Scientist: The target is a winged helix domain-containing protein from Paracoccaceae, with this sequence: MGKPQTWDRVIWTQISTDGTIGKFTTTAGETWALRALIAAGNEGLRPTDGAEGRFALLVEKLRALGVQIDSTSQAAGANVRTGFRLMGTVERFR

The starting nanobody, numbered sequentially like the target, is: QVQLVESGGGLVQAEGSLRLSCLVSGDVFDVLAIGWYRQAPGKQREFVARIILGTLLNYADSVRGRFTISKDNSKKTLYLQMGSLQPEDTAVYYCRLKTSRIYWGQGTQVTVSS

Backbone model:
């Protein structure tokens, strides 16, 4: 039987900005958001068009797991757009 | 090997439209992001638009609402539809692919005359 690829219950190693090493486990949604932040890199990610609320919720869940994520708010006319950037280093452990 | 080849650049008048293409060749695995960056003379290369994890569209504020990124997986081609072009959009546009490595194309010149 072939090994299924799953993004639920993924284990990660984090090296925090102060050098502290930790591990955490993500659900499928949290994994998606974390991988999106990894993909975005230093430029960060300002979600667009219907994704803002869900992404922000997933960022809060990641922060609760101890993941370091920086936030910035930027006015765009009458609206405020929040950007997110992963701090430190994370890698899939398993 | 992985190669990115941009095409579709050219000279266009302000308020005009242009469509860029980026052909991806070679074996590509675990794509995190694919997108467009641009560099105007004397400026740093800047992010324009990208597709993250194959589904999440991400745009720089300066192009949001005017540019549309898309892809055609069967043709291994990334597109950038540029509308309402202004002289400040003049730049060399580069395709960028992020996996475990970062790959760049050669760039295609877009010039917007006033």
């Amino acid at each position: 039987m072939g090994k299924p690829q799953t993004w639920d219950r993924v284990i990660w190693t984090q090296i925090s900005t102060d050098g502290t090493i930790g591990k955490f486990t993500t659900t499928a949604g949290e994994t998606w958001a974390l991988r999106a932040l990894i993909a975005a890199g230093n430029e960060g990610l300002r979600p667009t068009d219907g994704a803002e609320g869900r992404f922000a919720l997933l960022v809060e869940k990641l922060r609760a797991l101890g993941v370091q994520i920086d936030s910035t708010s930027q006015a765009a006319g009458a609206n405020v757009r929040t950007g997110f950037r992963l701090m430190g280093t994370v890698e899939r452990f398993r | 090997q992985v190669q990115l080849v941009e095409s579709g650049g050219g000279l266009v008048q302000a308020e005009g439209s242009l469509r860029l293409s980026c052909l991806v060749s070679g074996d590509v695995f675990d794509v995190l992001a694919i997108g467009w960056y641009r560099q105007a003379p004397g400026k740093q290369r800047e992010f324009v638009a990208r597709i993250i994890l194959g589904t999440l569209l991400n745009y720089a504020d300066s192009v949001r609402g005017r540019f549309t990124i898309s892809k055609d997986n069967s043709k291994k081609t990334l597109y950038l539809q540029m509308g309402s072009l202004q002289p400040e959009d003049t730049a060399v546009y580069y395709c960028r692919l992020k996996t475990s490595r970062i790959y760049w194309g050669q760039g295609t010149q877009v010039t917007v005359s006033s």

Colleague: Every structure and binding effect we discuss is a computational prediction, not a measurement.

Scientist: What does Leu32Trp + Ile52Leu do to the binder?

Colleague: It is predicted to be very damaging. In the starting design, our reference, CDR1's Leu32 touches target Ala39, and CDR2's Ile52 lies against Ala36 and Ala40 on the same helix. The mutant has no reliable modelled placement, so neither mutation can be singled out.

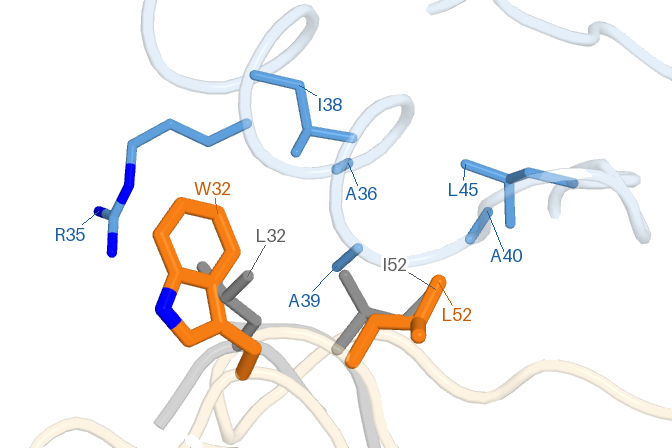
Leu32Trp + Ile52Leu near target Ala36, Ala39 and Ala40, with old side chains gray, new ones orange and target residues blue. The close-ups each come from a single predicted structure, whose polar contacts are dashed; the text counts only contacts that most of the models share.

Scientist: And Leu53Glu + Leu56Tyr, both in CDR2?

Colleague: Predicted binding is weaker. Glu53 forms a salt bridge with target Arg35 but gives up leucine's contacts with Trp32 and Ala36. Tyr56 keeps target Trp32 and reaches Ala51 and the Thr48 backbone, but leaves Leu45. Hydrogen bonds to the target's Ile38 and Ala40 backbones also disappear, so the losses may outweigh the gains.

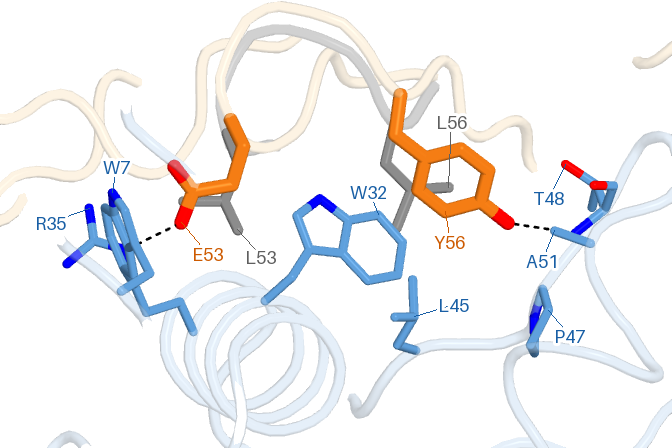
Leu53Glu + Leu56Tyr with target Trp32, Arg35, Leu45, Thr48 and Ala51.

Scientist: What about Leu53Tyr + Leu57Asn?

Colleague: That mutant is predicted to bind far more weakly, with no dependable pose. Tyrosine may be too bulky for Leu53's place against target Trp32, Arg35 and Ala36. Binder Leu57 bonds to target Thr48 through its backbone, which asparagine could also do, but the mutations aren't separated.

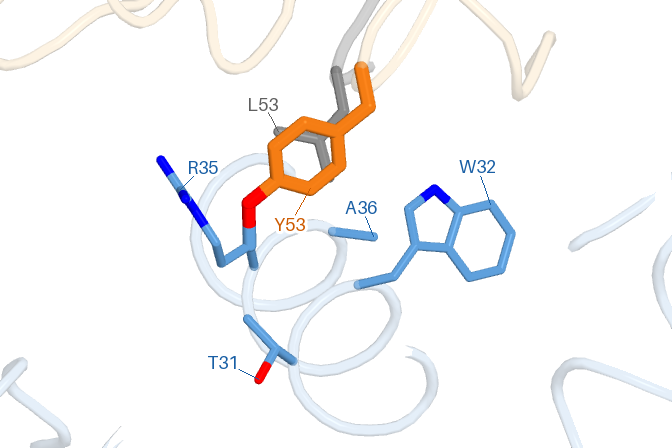
Leu53Tyr beside target Trp32, Arg35 and Ala36.

Scientist: How does Leu32Met + Leu56Val fare?

Colleague: It is expected to reduce affinity sharply, and its position on the target is uncertain. Both replacements are hydrophobic, so shape may matter. The shorter valine might not span target Trp32 and Leu45 as Leu56 does, though methionine could also disturb the Ala39 contact.

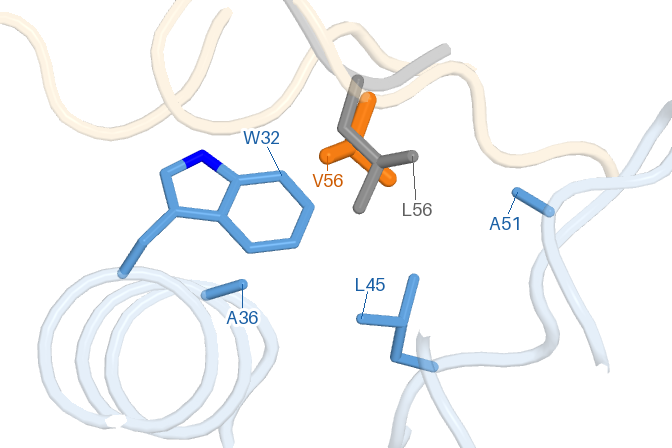
Leu56Val near target Trp32 and Leu45.

Scientist: And Leu56Ile + Asn58Arg?

Colleague: The pair is predicted to be very harmful, with no credible docked arrangement. Both original CDR2 residues touch target Leu45. Isoleucine branches closer to the backbone, and arginine brings positive charge near target Arg46, so either could be responsible.

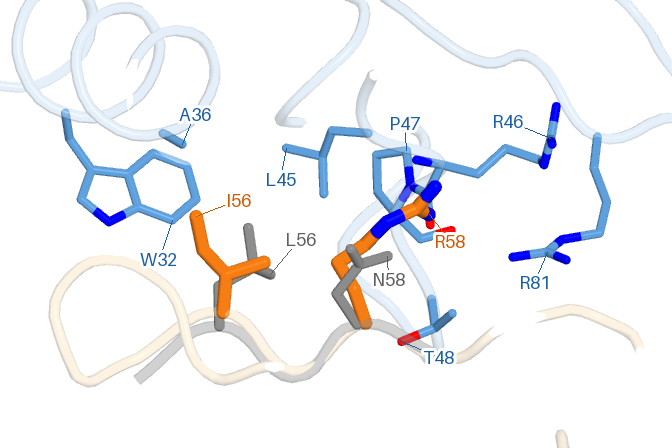
Leu56Ile + Asn58Arg laid onto the reference pose, near target Leu45, Arg46 and Arg81.

Scientist: What does Leu32Trp do alone?

Colleague: It is predicted to bind more weakly. The larger ring keeps target Ala39 and adds Arg35 and Ile38, so the contacts don't explain the decline. The starting design remains the reference.

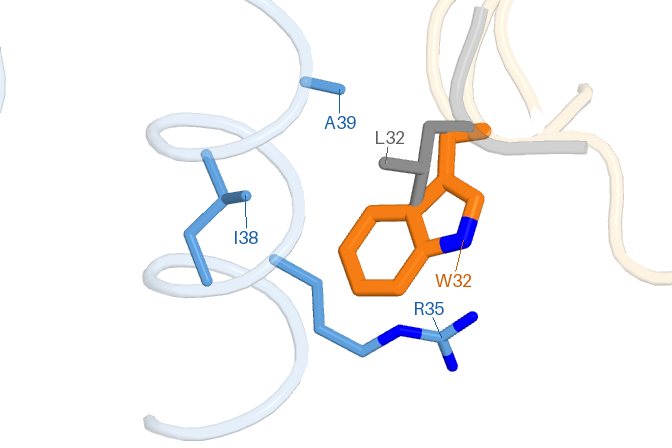
Leu32Trp against target Arg35, Ile38 and Ala39.

Scientist: And Leu32Trp + Leu53Gln?

Colleague: This is predicted to be advantageous, and becomes the reference. Binder Trp32 rests on target Arg35 and Ile38. Gln53 keeps leucine's contacts with target Trp32 and Arg35, and its amide adds hydrogen bonds to the former's backbone and to Arg35. Elsewhere, binder Tyr37 loses its bond to Glu43, and binder Asp61 trades Arg46 for Gln74. Since tryptophan alone fares worse, glutamine makes the difference in this background.

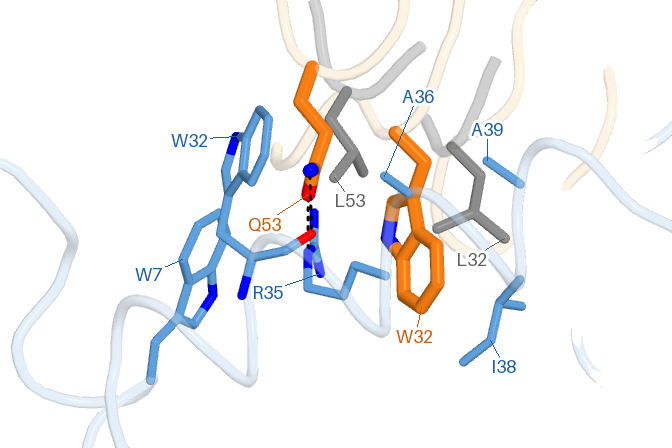
Leu32Trp + Leu53Gln with target Trp32, Arg35, Ala36 and Ile38.

Scientist: From that reference, what about Tyr59Phe?

Colleague: Predicted binding is weaker. Neither ring at this CDR2 position makes a lasting target contact, and binder Asp61 even regains its salt bridge with Arg46. The interface offers no clear reason.

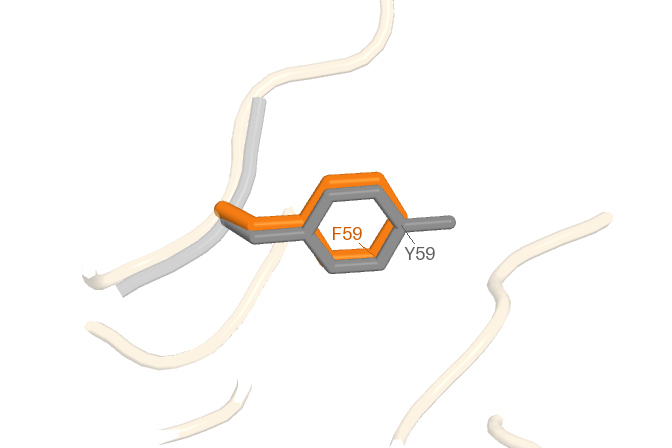
Tyr59Phe, with no target residue close enough to draw.

Scientist: And Thr55Asn?

Colleague: It is expected to reduce affinity. Both side chains only graze target Trp32. Threonine may help shape CDR2, but that is an inference the contacts can't confirm.

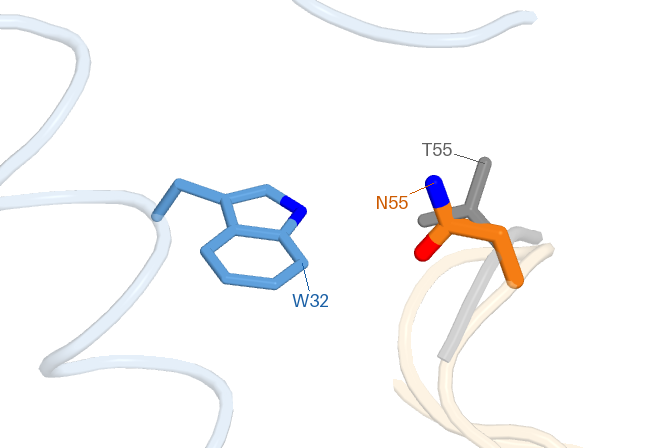
Thr55Asn beside target Trp32.

Scientist: What happens with Trp32Asp in the binder?

Colleague: It is predicted to be severely damaging, leaving no trustworthy pose. Aspartate might seem a natural partner for target Arg35, but it removes the broad surface covering that residue and Ile38. Nonpolar coverage appears to matter more here than opposite charge.

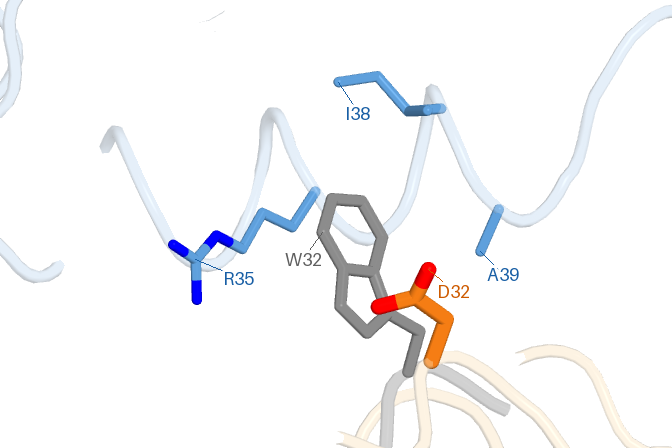
Trp32Asp near target Arg35, Ile38 and Ala39.

Scientist: And Trp32Arg + Leu56Ile?

Colleague: Predicted binding is far weaker, and the complex is again unresolved. Arginine puts a like charge beside target Arg35, while isoleucine reshapes a side chain that now touches target Leu45 and Phe55. Either could hurt.

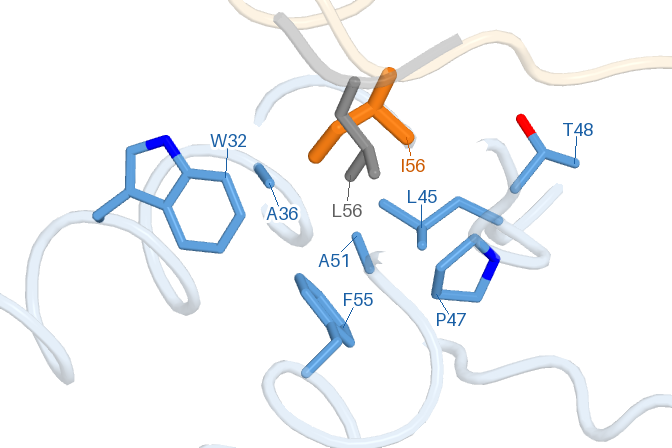
Leu56Ile among target Trp32, Leu45 and Phe55.

Scientist: How about Trp32Leu + Lys98Arg?

Colleague: That is predicted to be harmful. Binder Leu32 keeps target Arg35 but loses Ile38. In CDR3, Lys98 sits against target Ala39, whereas arginine only brushes Ile38 and Ala39. Both changes seem to loosen the hold on this helix.

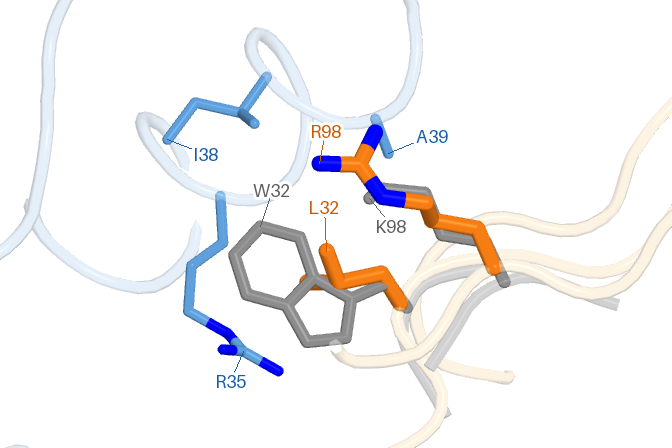
Trp32Leu + Lys98Arg with target Arg35, Ile38 and Ala39.

Scientist: And Ile52Leu + Arg96Val?

Colleague: This mutant is predicted to bind more tightly, and becomes the reference. Leu52 keeps isoleucine's contacts with target Ala36 and Leu45 and extends to Ala39 and Ala40, whose small side chains allow a close approach. Binder Tyr37 recovers its bond to Glu43. Position 96, in CDR3, has no persistent target contact either way, but valine could contribute indirectly. Ile52Leu also appears in the very damaging first mutant, so its context evidently matters.

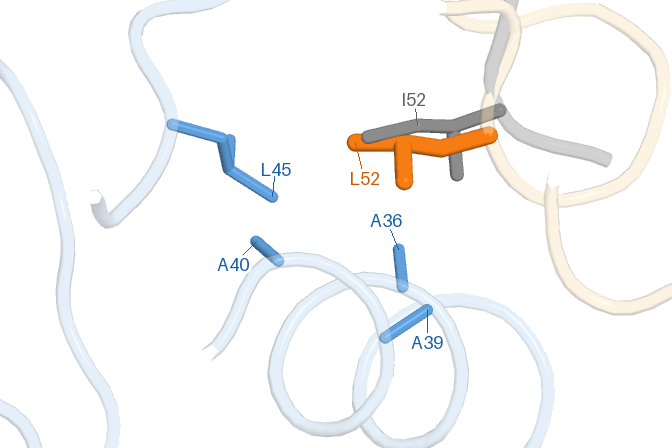
Ile52Leu against target Ala36, Ala39, Ala40 and Leu45.

Scientist: What does Leu56Ser do?

Colleague: It is expected to reduce affinity greatly, and no convincing pose remains. Binder Leu56 now nestles among target Trp32, Leu45, Pro47 and Phe55. Small, polar serine presumably can't fill that hydrophobic patch, and this time no second mutation shares the blame.

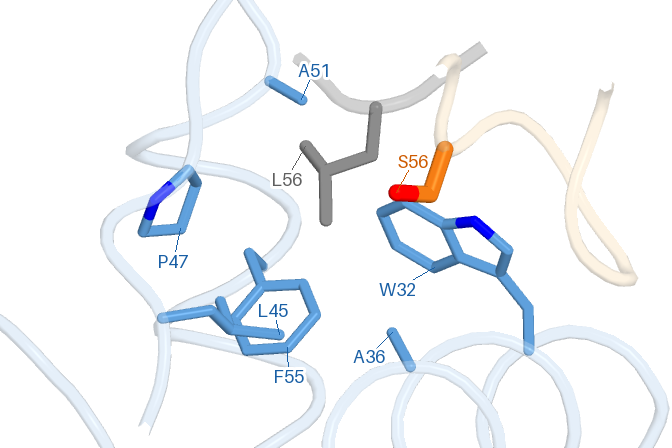
Leu56Ser among target Trp32, Leu45, Pro47 and Phe55.

Scientist: And Asp30Glu + Trp32Ala, in CDR1?

Colleague: The pair is predicted to be very damaging, with no reliable placement. Binder Asp30 forms a salt bridge with target Arg35, and the binder's tryptophan covers Arg35, Ile38 and Ala39. Glutamate preserves the charge while alanine removes the ring, making alanine the likelier, though unproven, cause.

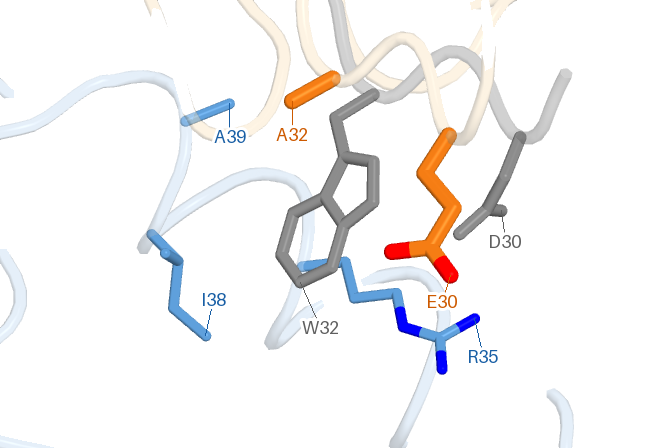
Asp30Glu + Trp32Ala near target Arg35, Ile38 and Ala39.

Scientist: What about Leu57Phe + Asn58Ser?

Colleague: It is predicted to be tolerated, with about the same binding, so the reference stays. Phe57 only skims the target loop from Arg46 to Asp49, where Leu57 has a backbone bond to Thr48 and contact with Asp49. Ser58 exchanges asparagine's Leu45 contact for a hydrogen bond to the Arg46 backbone. Gains and losses may cancel.

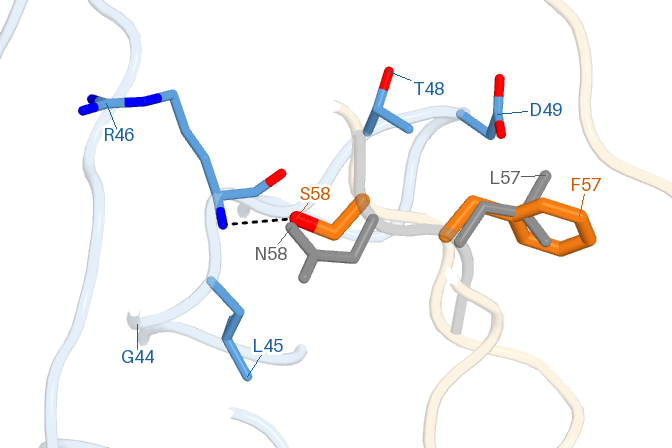
Leu57Phe + Asn58Ser along target Leu45, Arg46, Thr48 and Asp49.

Scientist: And Thr55Asp?

Colleague: Predicted binding is much weaker, with no well-defined complex. Threonine's faint contact with target Trp32 hardly explains that. Since asparagine also fares worse, CDR2 may depend on threonine's branched shape, with charge perhaps adding a penalty.

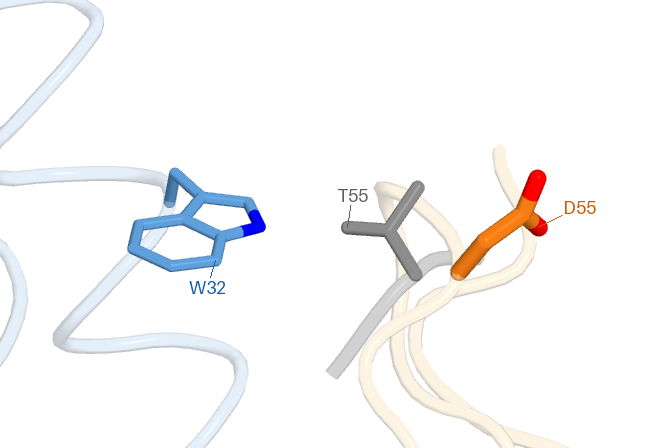
Thr55Asp beside target Trp32.

Scientist: How does Asn58Asp fare?

Colleague: It is predicted to be helpful, and is carried into the reference. Asp58 keeps the contact with target Leu45 and adds a hydrogen bond to the Arg46 backbone, combining what asparagine and serine each offer. Its carboxylate is a good acceptor, which may explain the gain. Binder Tyr59 now touches Thr48, although Leu57 loses its backbone bond there.

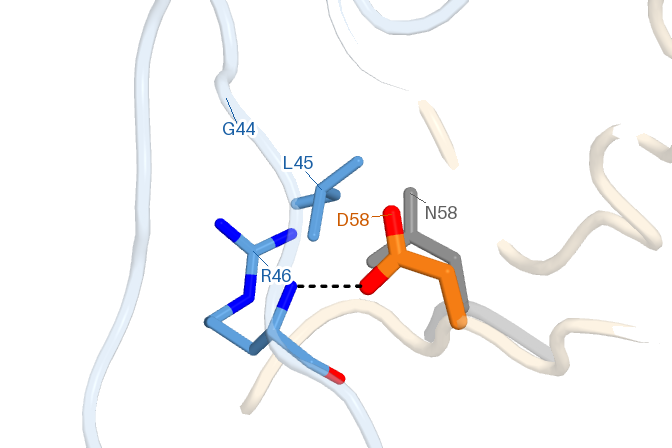
Asn58Asp with target Gly44, Leu45 and Arg46.

Scientist: And Gln53Asp?

Colleague: It is predicted to bind far more weakly. Asp53 makes a salt bridge with target Arg35, but loses glutamine's hydrogen bonds with target Trp32 and its contact with Ala36. Binder Lys98 also loses its bond to the Ala39 backbone, and new bonds from binder Val31 and Thr55 apparently don't compensate. As with the earlier glutamate mutant, pairing charges with Arg35 isn't enough.

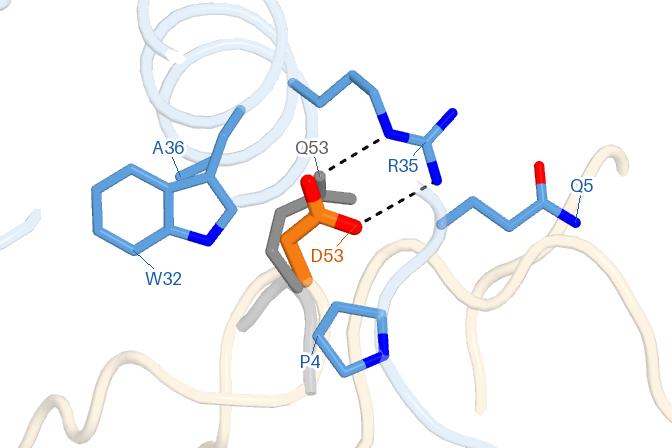
Gln53Asp with target Trp32, Arg35 and Ala36.

Scientist: Which design is best overall?

Colleague: The one carrying Leu32Trp + Ile52Leu + Leu53Gln + Asn58Asp + Arg96Val. It is predicted to bind far more tightly than the start, with a confidently modelled interface. Its sequence is: QVQLVESGGGLVQAEGSLRLSCLVSGDVFDVWAIGWYRQAPGKQREFVARILQGTLLDYADSVRGRFTISKDNSKKTLYLQMGSLQPEDTAVYYCVLKTSRIYWGQGTQVTVSS

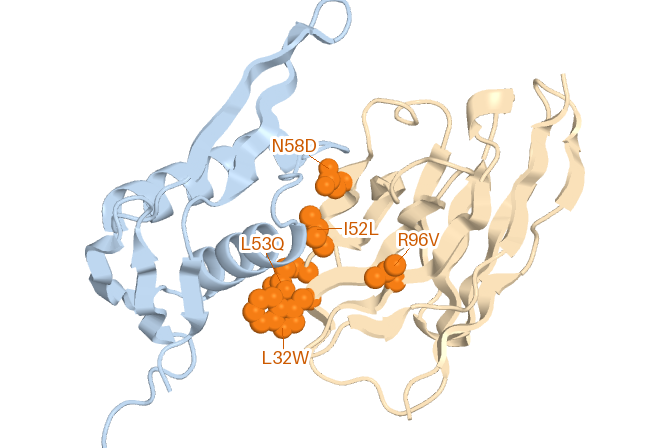
The whole final complex, target pale blue and binder pale orange, with side chains that differ from the start as orange spheres.

Scientist: So what does this target want from a binder?

Colleague: The predictions favor close coverage of the target helix from Trp32 to Ala40 and the loop after it, mostly by CDR2. Binder Leu56 suits the hydrophobic patch of target Trp32, Leu45, Pro47 and Phe55, and Leu52 fits against Ala39, Ala40 and Leu45. Position 53 favors a long, neutral hydrogen-bonding side chain, glutamine. Alongside it, position 32 favors tryptophan across target Arg35, Ile38 and Ala39.

Polar contacts surround these. Binder Asp58 bonds to the Arg46 backbone, Asp30 pairs with Arg35, and Asp61 with Arg81. Binder Tyr37 and Arg50 engage Glu43, while Arg50 and Lys98 also bond to the target backbone, although several of these supporting residues are never varied.

The predictions argue against shrinking Leu56, putting small or charged residues at binder position 32, or trading Gln53's hydrogen bonds for a salt bridge. They also favor keeping Thr55 and Tyr59, whose value their light contacts don't reveal.